# Substitutions in a nanobody designed against TusB/DsrH

The target is the sulfur relay protein TusB/DsrH from Simiduia.

Target sequence: MNALHLLNRTREHPAFSQCLRTAPGNTLLLLADAVYELQDANSPLWRLAGTRLLALEPDILARGVAPANAVESLSYDDFVLLTTQHRPIVSWY

Starting nanobody, numbered sequentially rather than by an antibody scheme: DVQLQASGGGSVQAGGSLRLSCVASQNIDSFDFIGWYRQVPGSQRERVALILRYGTDYAGSVEGRFTISRDNAKNSIYLQMNNLKPEDSAVYYCRALAYKTYWGQGTQVTVSS

The predicted pose of the binder on its target:
Amino acid sequence: MNALHLLNRTREHPAFSQCLRTAPGNTLLLLADAVYELQDANSPLWRLAGTRLLALEPDILARGVAPANAVESLSYDDFVLLTTQHRPIVSWY
Amino acid sequence: DVQLQASGGGSVQAGGSLRLSCVASQNIDSFDFIGWYRQVPGSQRERVALILRYGTDYAGSVEGRFTISRDNAKNSIYLQMNNLKPEDSAVYYCRALAYKTYWGQGTQVTVSS
Repeated sequence: MNALHLLNRTREHPAFSQCLRTAPGNTLLLLADAVYELQDANSPLWRLAGTRLLALEPDILARGVAPANAVESLSYDDFVLLTTQHRPIVSWY
Repeated sequence: DVQLQASGGGSVQAGGSLRLSCVASQNIDSFDFIGWYRQVPGSQRERVALILRYGTDYAGSVEGRFTISRDNAKNSIYLQMNNLKPEDSAVYYCRALAYKTYWGQGTQVTVSS
């Protein structure tokens, strides 16, 4: 039972680095503008040890994001289900 | 990688029953969720029933008629389908969400009037 971290910021925001400090060992779901990080093959998000990295598919599609590496994307329906399966849920905005 | 092996499909008359099985290559508790989806030609796959960490989820159209269950010792889940209707005819897929999404092969369910 791992925490679910929700991140909607890119690297220029303090919430981004704060999230990356605490997400290892847990699940990290990228939302909104945070999905832009996936375009950069050098993003620190690709190197988080023990972290399951997910992204919200509608946000990827709406922004035309082409991920630099393989990443699992979730529908809105999957996202709702995921939030019922994790405790705690921590939002980083 | 996770392997999901589904079985138990077939043909029955309306009002009949079928039981689907899905065997996973790892412990059921390792998934965020696992369960059954179905698809008729020309439509998107729709959720039928899921085992969640804290309970189960059923589509409204099957609630009261279908029961999902698990056998952790066999890494298996089952869908007991009772009082089947022609609109239940579809290809049924086992799906699990873990590191990523995994789908089993479909098993055809056909319900005749």

All structures and binding outcomes here are computed predictions, not experimental measurements.

## 1. Y99W

With Y99W, in the nanobody's CDR3, predicted affinity rises. The original tyrosine lies against the target's Arg52, and the tryptophan keeps that contact while extending to the neighboring Thr51. Aromatic rings make good partners for the long, flat-tipped side chain of arginine, and the broader indole probably helps by covering more of this patch. The variant becomes the template, the design on which further substitutions are made.

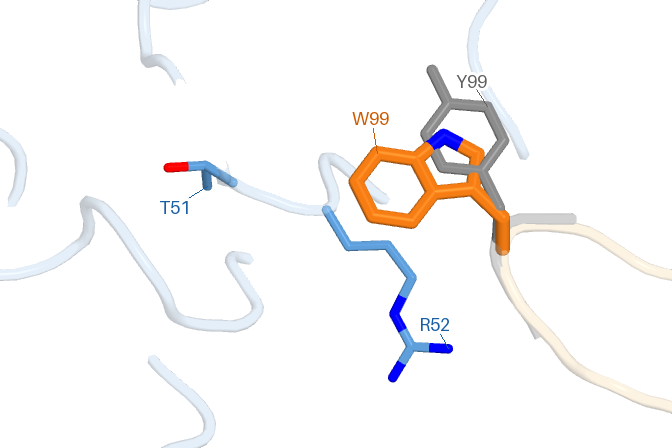
Y99W beside Thr51 and Arg52, with the old side chain in gray, the new one in orange and the target's residues in blue. Here and below, any dashes link polar atoms that lie close in one sampled model; the text goes by what most predictions agree on, which may be fewer bonds.

## 2. R53N

R53N, in CDR2, gives a poorer predicted binder. In the template, Arg53 rests against the target's Gln85 and makes a backbone hydrogen bond to it; with asparagine, the nanobody cannot be placed reliably. A backbone bond could in principle survive the exchange, so the likelier loss is the packing that arginine's long side chain supplies. The template keeps Arg53.

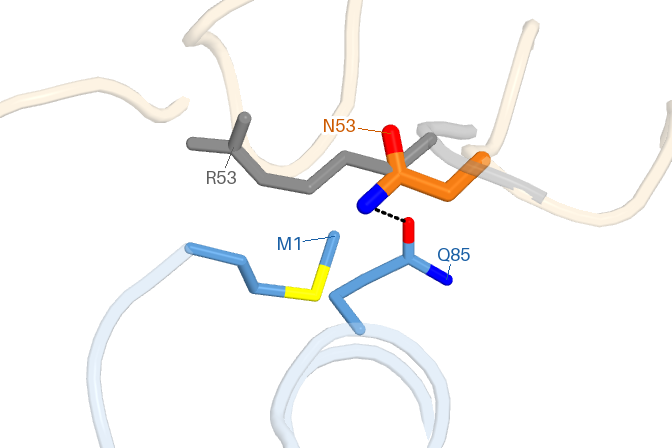
R53N, shown with the target's Met1 and Gln85.

## 3. F33M

The CDR1 substitution F33M is predicted to be severely damaging. Phe33 sits against Leu81 on a target helix, and the methionine variant yields no trustworthy arrangement of the complex. Both side chains are hydrophobic, which suggests that this site also needs the breadth and rigidity of a ring. The substitution is dropped.

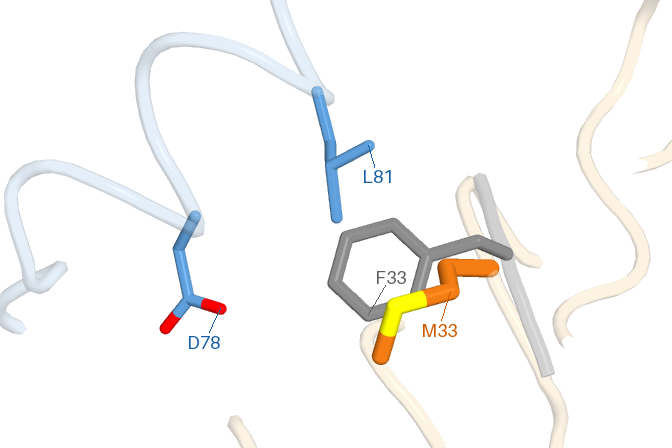
F33M, with Asp78 and Leu81 of the target.

## 4. F33L and L52I

Combining F33L in CDR1 with L52I in CDR2 is strongly disfavored by the calculation. In the template, Phe33 meets the target's Leu81 and Leu52 meets its Gln85, about a helical turn away. The variant's placement is too uncertain to show what becomes of either contact. One substitution removes a ring and the other moves a branch point toward the backbone, but this variant alone cannot divide the blame. Neither is kept.

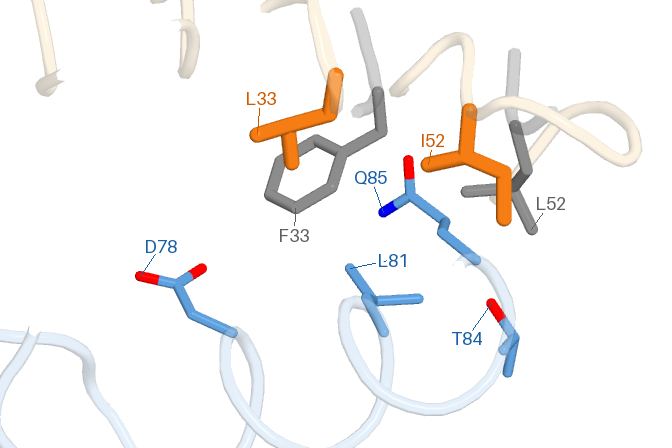
F33L and L52I alongside the target's Asp78, Leu81, Thr84 and Gln85.

## 5. L52I

When L52I is made alone, predicted affinity falls, though less steeply than for the pair. Again there is no dependable structure to inspect. Isoleucine has leucine's volume but branches at the beta carbon, so it may be less able to reach the target's Gln85. The larger loss in the double variant implies that F33L does harm of its own, consistent with a need for a ring at nanobody position 33. The template is unchanged.

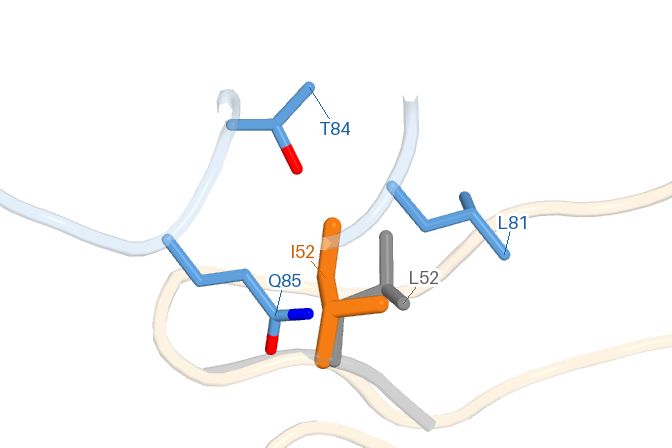
L52I near Leu81, Thr84 and Gln85 of the target.

## 6. A98G

A98G, in CDR3, is predicted to stabilize the complex. Alanine and glycine both make a backbone hydrogen bond to the target's Arg52, so the local contact does not explain the gain. The visible difference is in CDR1, where Asp32 now also touches the target's Gln85. Losing a methyl group and gaining backbone freedom may let the loops settle more comfortably on the surface. Gly98 joins Trp99 in the template.

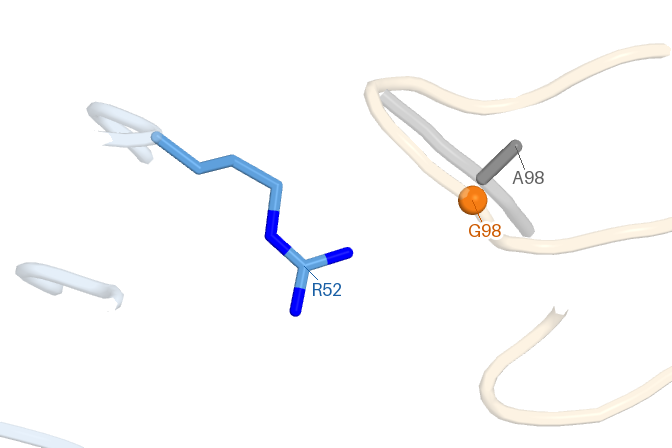
A98G next to the target's Arg52.

## 7. F33W and R53Y

Together, F33W in CDR1 and R53Y in CDR2 are favored by the calculation. Where Phe33 reaches only the target's Leu81, Trp33 spreads across Asp78, Leu81 and Leu82 on the helix. Tyr53 preserves the backbone hydrogen bond to the target's Gln85, but its packing shifts from that residue to Met1.

The surrounding nanobody residues adjust as well. Tyr54 gains both packing and a backbone hydrogen bond with Gln85, Asp32 trades its packing against Leu82 and Gln85 for Met1, and Leu50 eases away from Leu81. Wider coverage of the helix and the rearranged CDR2 contacts are both plausible sources of the gain, and this variant does not separate them. Both substitutions enter the template.

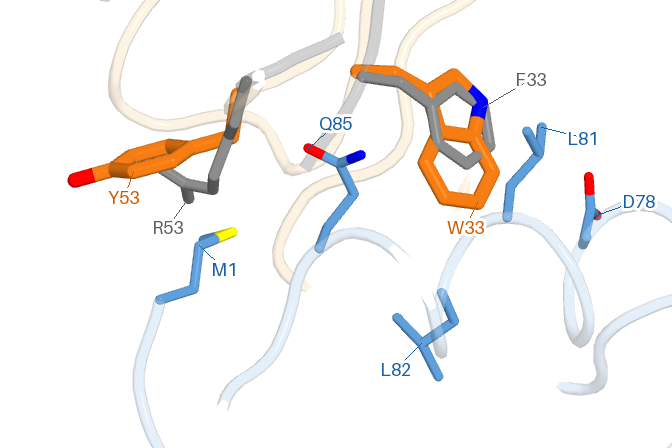
F33W and R53Y among the target's Met1, Asp78, Leu81, Leu82 and Gln85.

## 8. Y53V

The Y53V variant is a poorer predicted binder than the new template. Like tyrosine, valine touches the target's Met1 and makes the backbone hydrogen bond to Gln85, so no lost partner accounts for the result. A small, beta-branched side chain presumably buries less of the methionine than an aromatic ring does. Tyr53 stays.

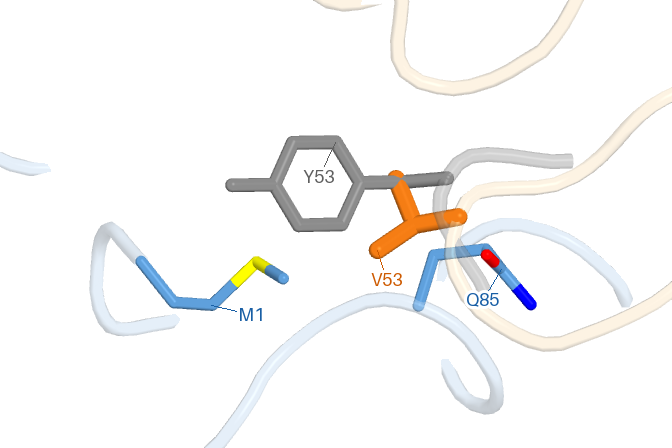
Y53V, with Met1 and Gln85 of the target.

## 9. Y53I

At the same CDR2 position, Y53I is predicted to destabilize the complex. Isoleucine retains the backbone hydrogen bond to the target's Gln85, but leans on that residue in place of Met1. Valine keeps the Met1 contact and also loses ground, so merely touching the methionine is not enough. Taken with the earlier asparagine, these results suggest that the position prefers a long or broad side chain to a compact one. The template retains tyrosine.

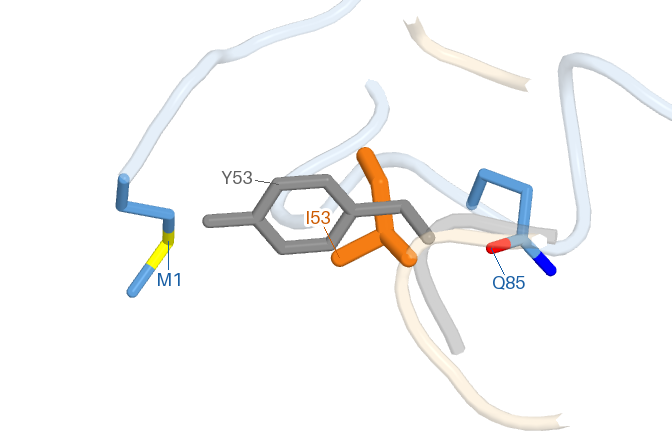
Y53I beside the target's Met1 and Gln85.

## 10. W99D

Predicted affinity falls with W99D in CDR3. Trp99 covers the target's Thr51 and Arg52, whereas aspartate only grazes Arg52. An acid might seem a natural partner for that arginine, but no salt bridge appears in the model. The short, charged side chain apparently gives up the indole's packing surface and gets little in return, and Trp99 is kept.

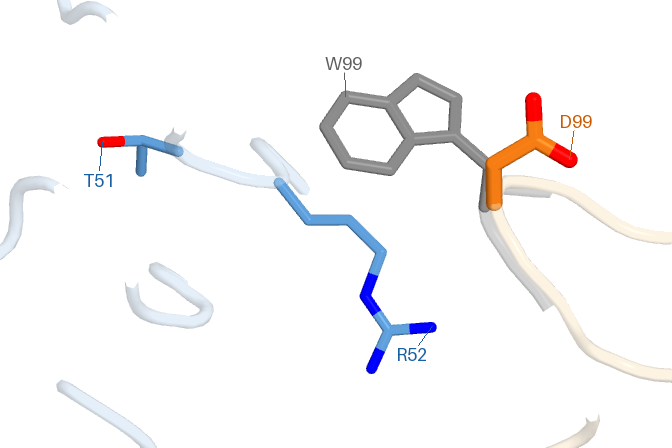
W99D, shown with Thr51 and Arg52 of the target.

## 11. W33F and K100R

Pairing the CDR1 reversion W33F with K100R in CDR3 is disfavored by the calculation. Phenylalanine holds on to the target's Leu81 but gives up Asp78 and Leu82. Elsewhere in the nanobody, Asp32 returns to Leu82, Leu50 returns to Leu81, and Tyr54 loses its packing and backbone hydrogen bond with Gln85. Arg100 lies against the target's Glu72, just as lysine does.

Much of the rearrangement seen in variant 7 is thus undone even though Tyr53 is still present. That points toward the smaller ring at position 33, although this pair alone cannot clear K100R. Neither substitution is carried forward.

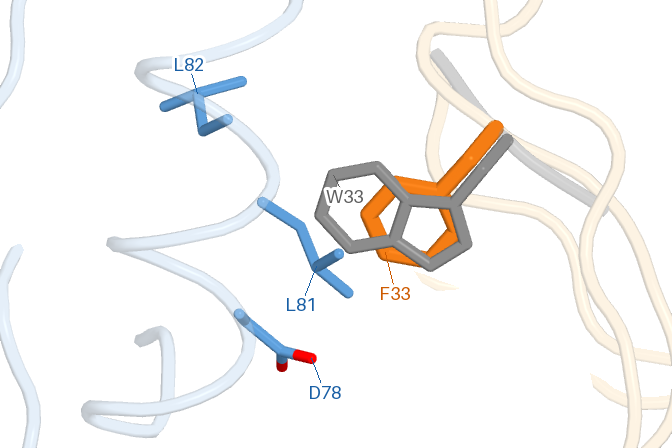
W33F against the target's Asp78, Leu81 and Leu82.

## 12. R95T

R95T, at the start of CDR3, is predicted to destabilize the complex greatly. Arg95 forms a salt bridge with Asp78 on the target helix, a residue that the nanobody's Trp33 also touches. With threonine, the calculation finds no convincing binding orientation. A short, neutral side chain can replace neither the reach nor the charge of arginine, so the salt bridge looks like an anchor of the interface. Arg95 remains.

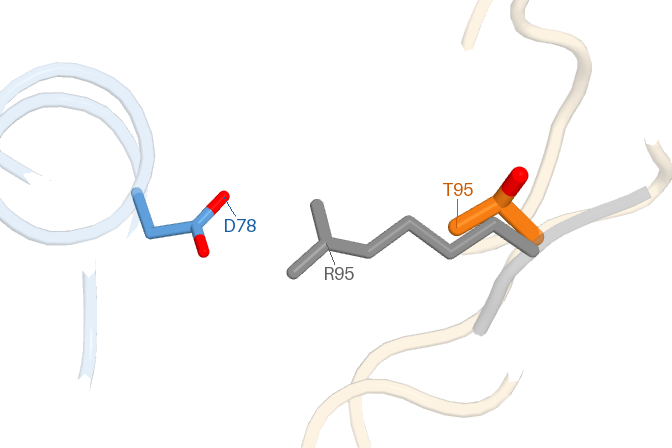
R95T laid onto the template's pose, with the target's Asp78.

## 13. L50Y

L50Y, in CDR2, makes a far poorer predicted binder. Leu50 only brushes the target's Leu81 in the template, and tyrosine makes no consistent contact with the target at all, while the nanobody's Leu52 now settles against Leu81. These modest changes do not explain so large a loss. One possibility is that the bulky ring crowds neighboring nanobody side chains that form the binding surface. The template keeps leucine.

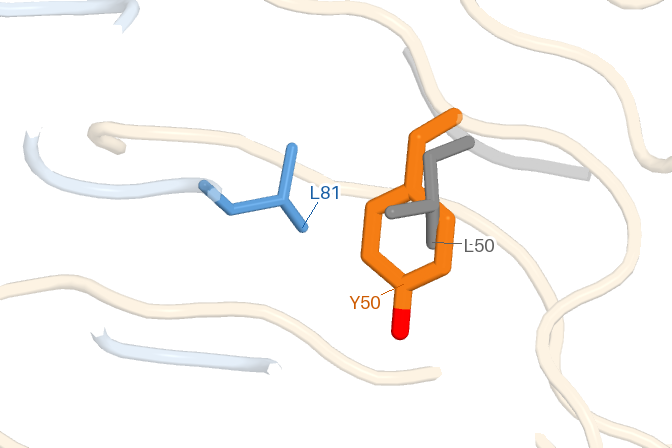
L50Y and the target's Leu81.

## 14. L97D

With L97D in CDR3, predicted affinity falls sharply. Leu97 makes a hydrophobic contact with the target's Leu74, and the aspartate variant cannot be positioned with any certainty. Burying a carboxylate against leucine would cost it its water without providing a polar partner, and the target's nearby Asp78 could add repulsion. Leu97 is retained.

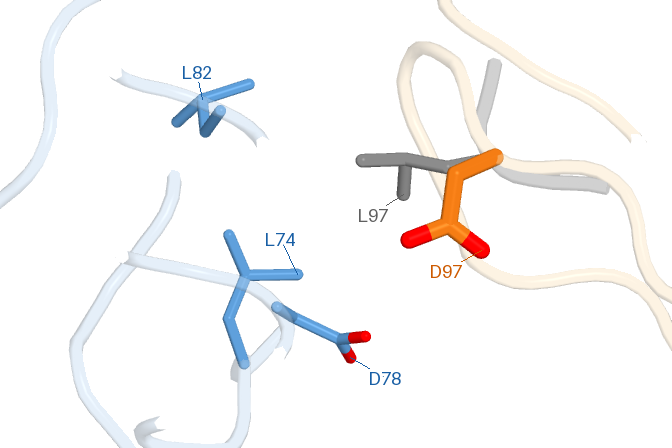
L97D superimposed on the template's pose, with Leu74, Asp78 and Leu82 of the target.

## 15. D32Q

The calculation strongly disfavors D32Q in CDR1. Asp32 ties together separate stretches of the target, forming a salt bridge with Arg52, hydrogen bonding to His86 and resting against Met1. No reliable complex emerges for glutamine. Its amide can still make hydrogen bonds, but it lacks the charge and is one methylene longer, and either difference could upset this network. Asp32 stays in the template.

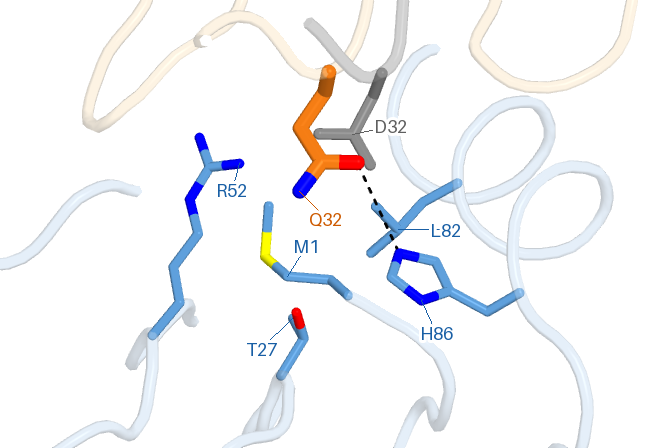
D32Q amid the target's Met1, Thr27, Arg52, Leu82 and His86.

## 16. L52M

L52M, in CDR2, is predicted to be advantageous. In the current template Leu52 only skims the target's Leu81 and Gln85, while methionine packs properly against Gln85. Its longer, unbranched and flexible side chain probably closes a gap that leucine leaves. That reading also fits the loss on an earlier template with isoleucine, whose bulk sits nearer the backbone. Met52 is carried forward.

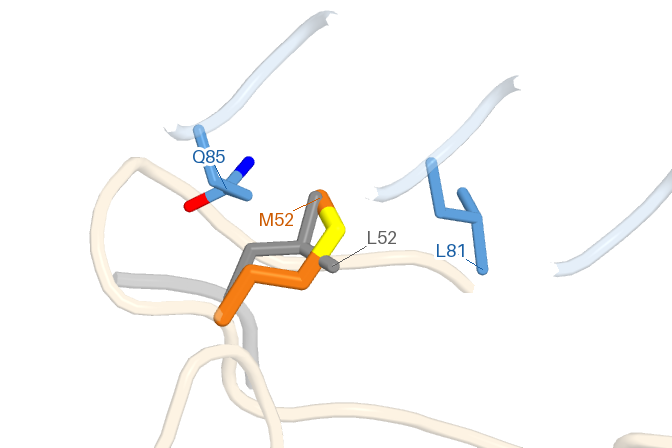
L52M beside Leu81 and Gln85 of the target.

## 17. K100R

On its own, K100R in CDR3 is predicted to be tolerated, leaving affinity essentially unchanged. Lysine and arginine are both long and positively charged, and both lie against the target's Glu72. This neutral result supports W33F as the cause of the loss in variant 11, although the template has since acquired Met52. With nothing gained, Lys100 stays.

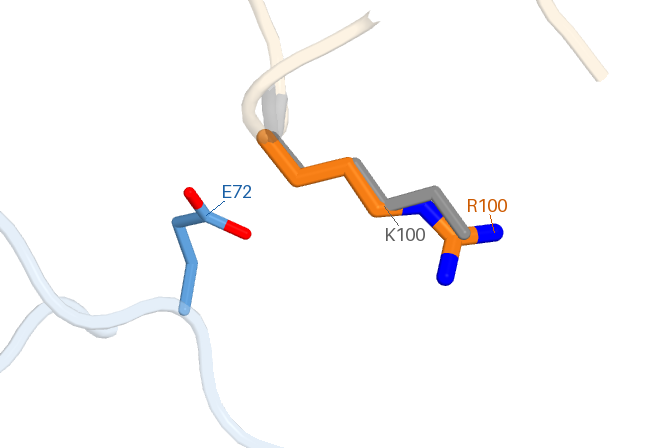
K100R next to the target's Glu72.

## The final design

The best design is variant 16, which carries F33W, L52M, R53Y, A98G and Y99W. It is a far better predicted binder than the starting nanobody, and its interface is modelled with confidence.

Final sequence: DVQLQASGGGSVQAGGSLRLSCVASQNIDSFDWIGWYRQVPGSQRERVALIMYYGTDYAGSVEGRFTISRDNAKNSIYLQMNNLKPEDSAVYYCRALGWKTYWGQGTQVTVSS

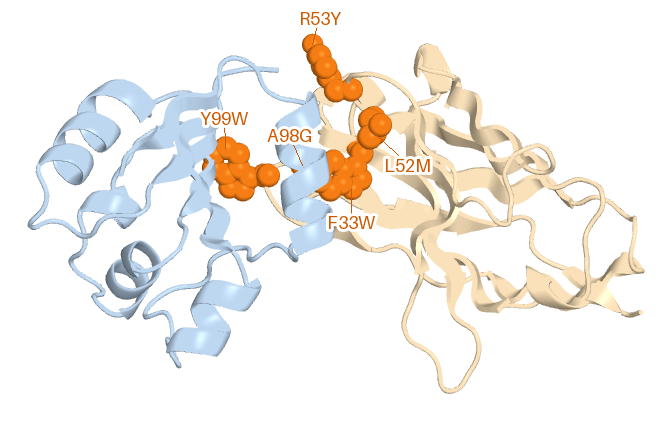
The whole final complex, with the target in pale blue, the nanobody in pale orange and the side chains that differ from the start as orange spheres.

## What this target wants from a binder

The predictions favor a binder that pairs with the target's charges and covers the hydrophobic surface beside them. The nanobody's Asp32 supplies a short acid for the target's Arg52 and His86, Arg95 a long base for Asp78, and Leu97 a nonpolar partner for Leu74. Each is tested with only one replacement, but each replacement brings a large predicted loss. Nanobody position 33 calls for an aromatic ring, with tryptophan spanning the target helix best.

Around this core, the calculation prefers reach and breadth: Met52 against the target's Gln85, Tyr53 against Met1, and Trp99 over Thr51 and Arg52. Glycine is favored over alanine at nanobody position 98, and either lysine or arginine serves at 100. In the final model, framework Arg47 also touches the target's Leu81, Tyr54 hydrogen bonds with Gln85 and the backbone of Met1, and Thr101 hydrogen bonds with Glu72, though no variant tests these nanobody positions.

The predictions argue against removing either salt bridge, putting aspartate at nanobody positions 97 or 99, giving up the ring at 33, or using beta-branched side chains at 52 and compact ones at 53. They also argue against tyrosine at 50, where a residue with very little target contact is nonetheless costly to replace.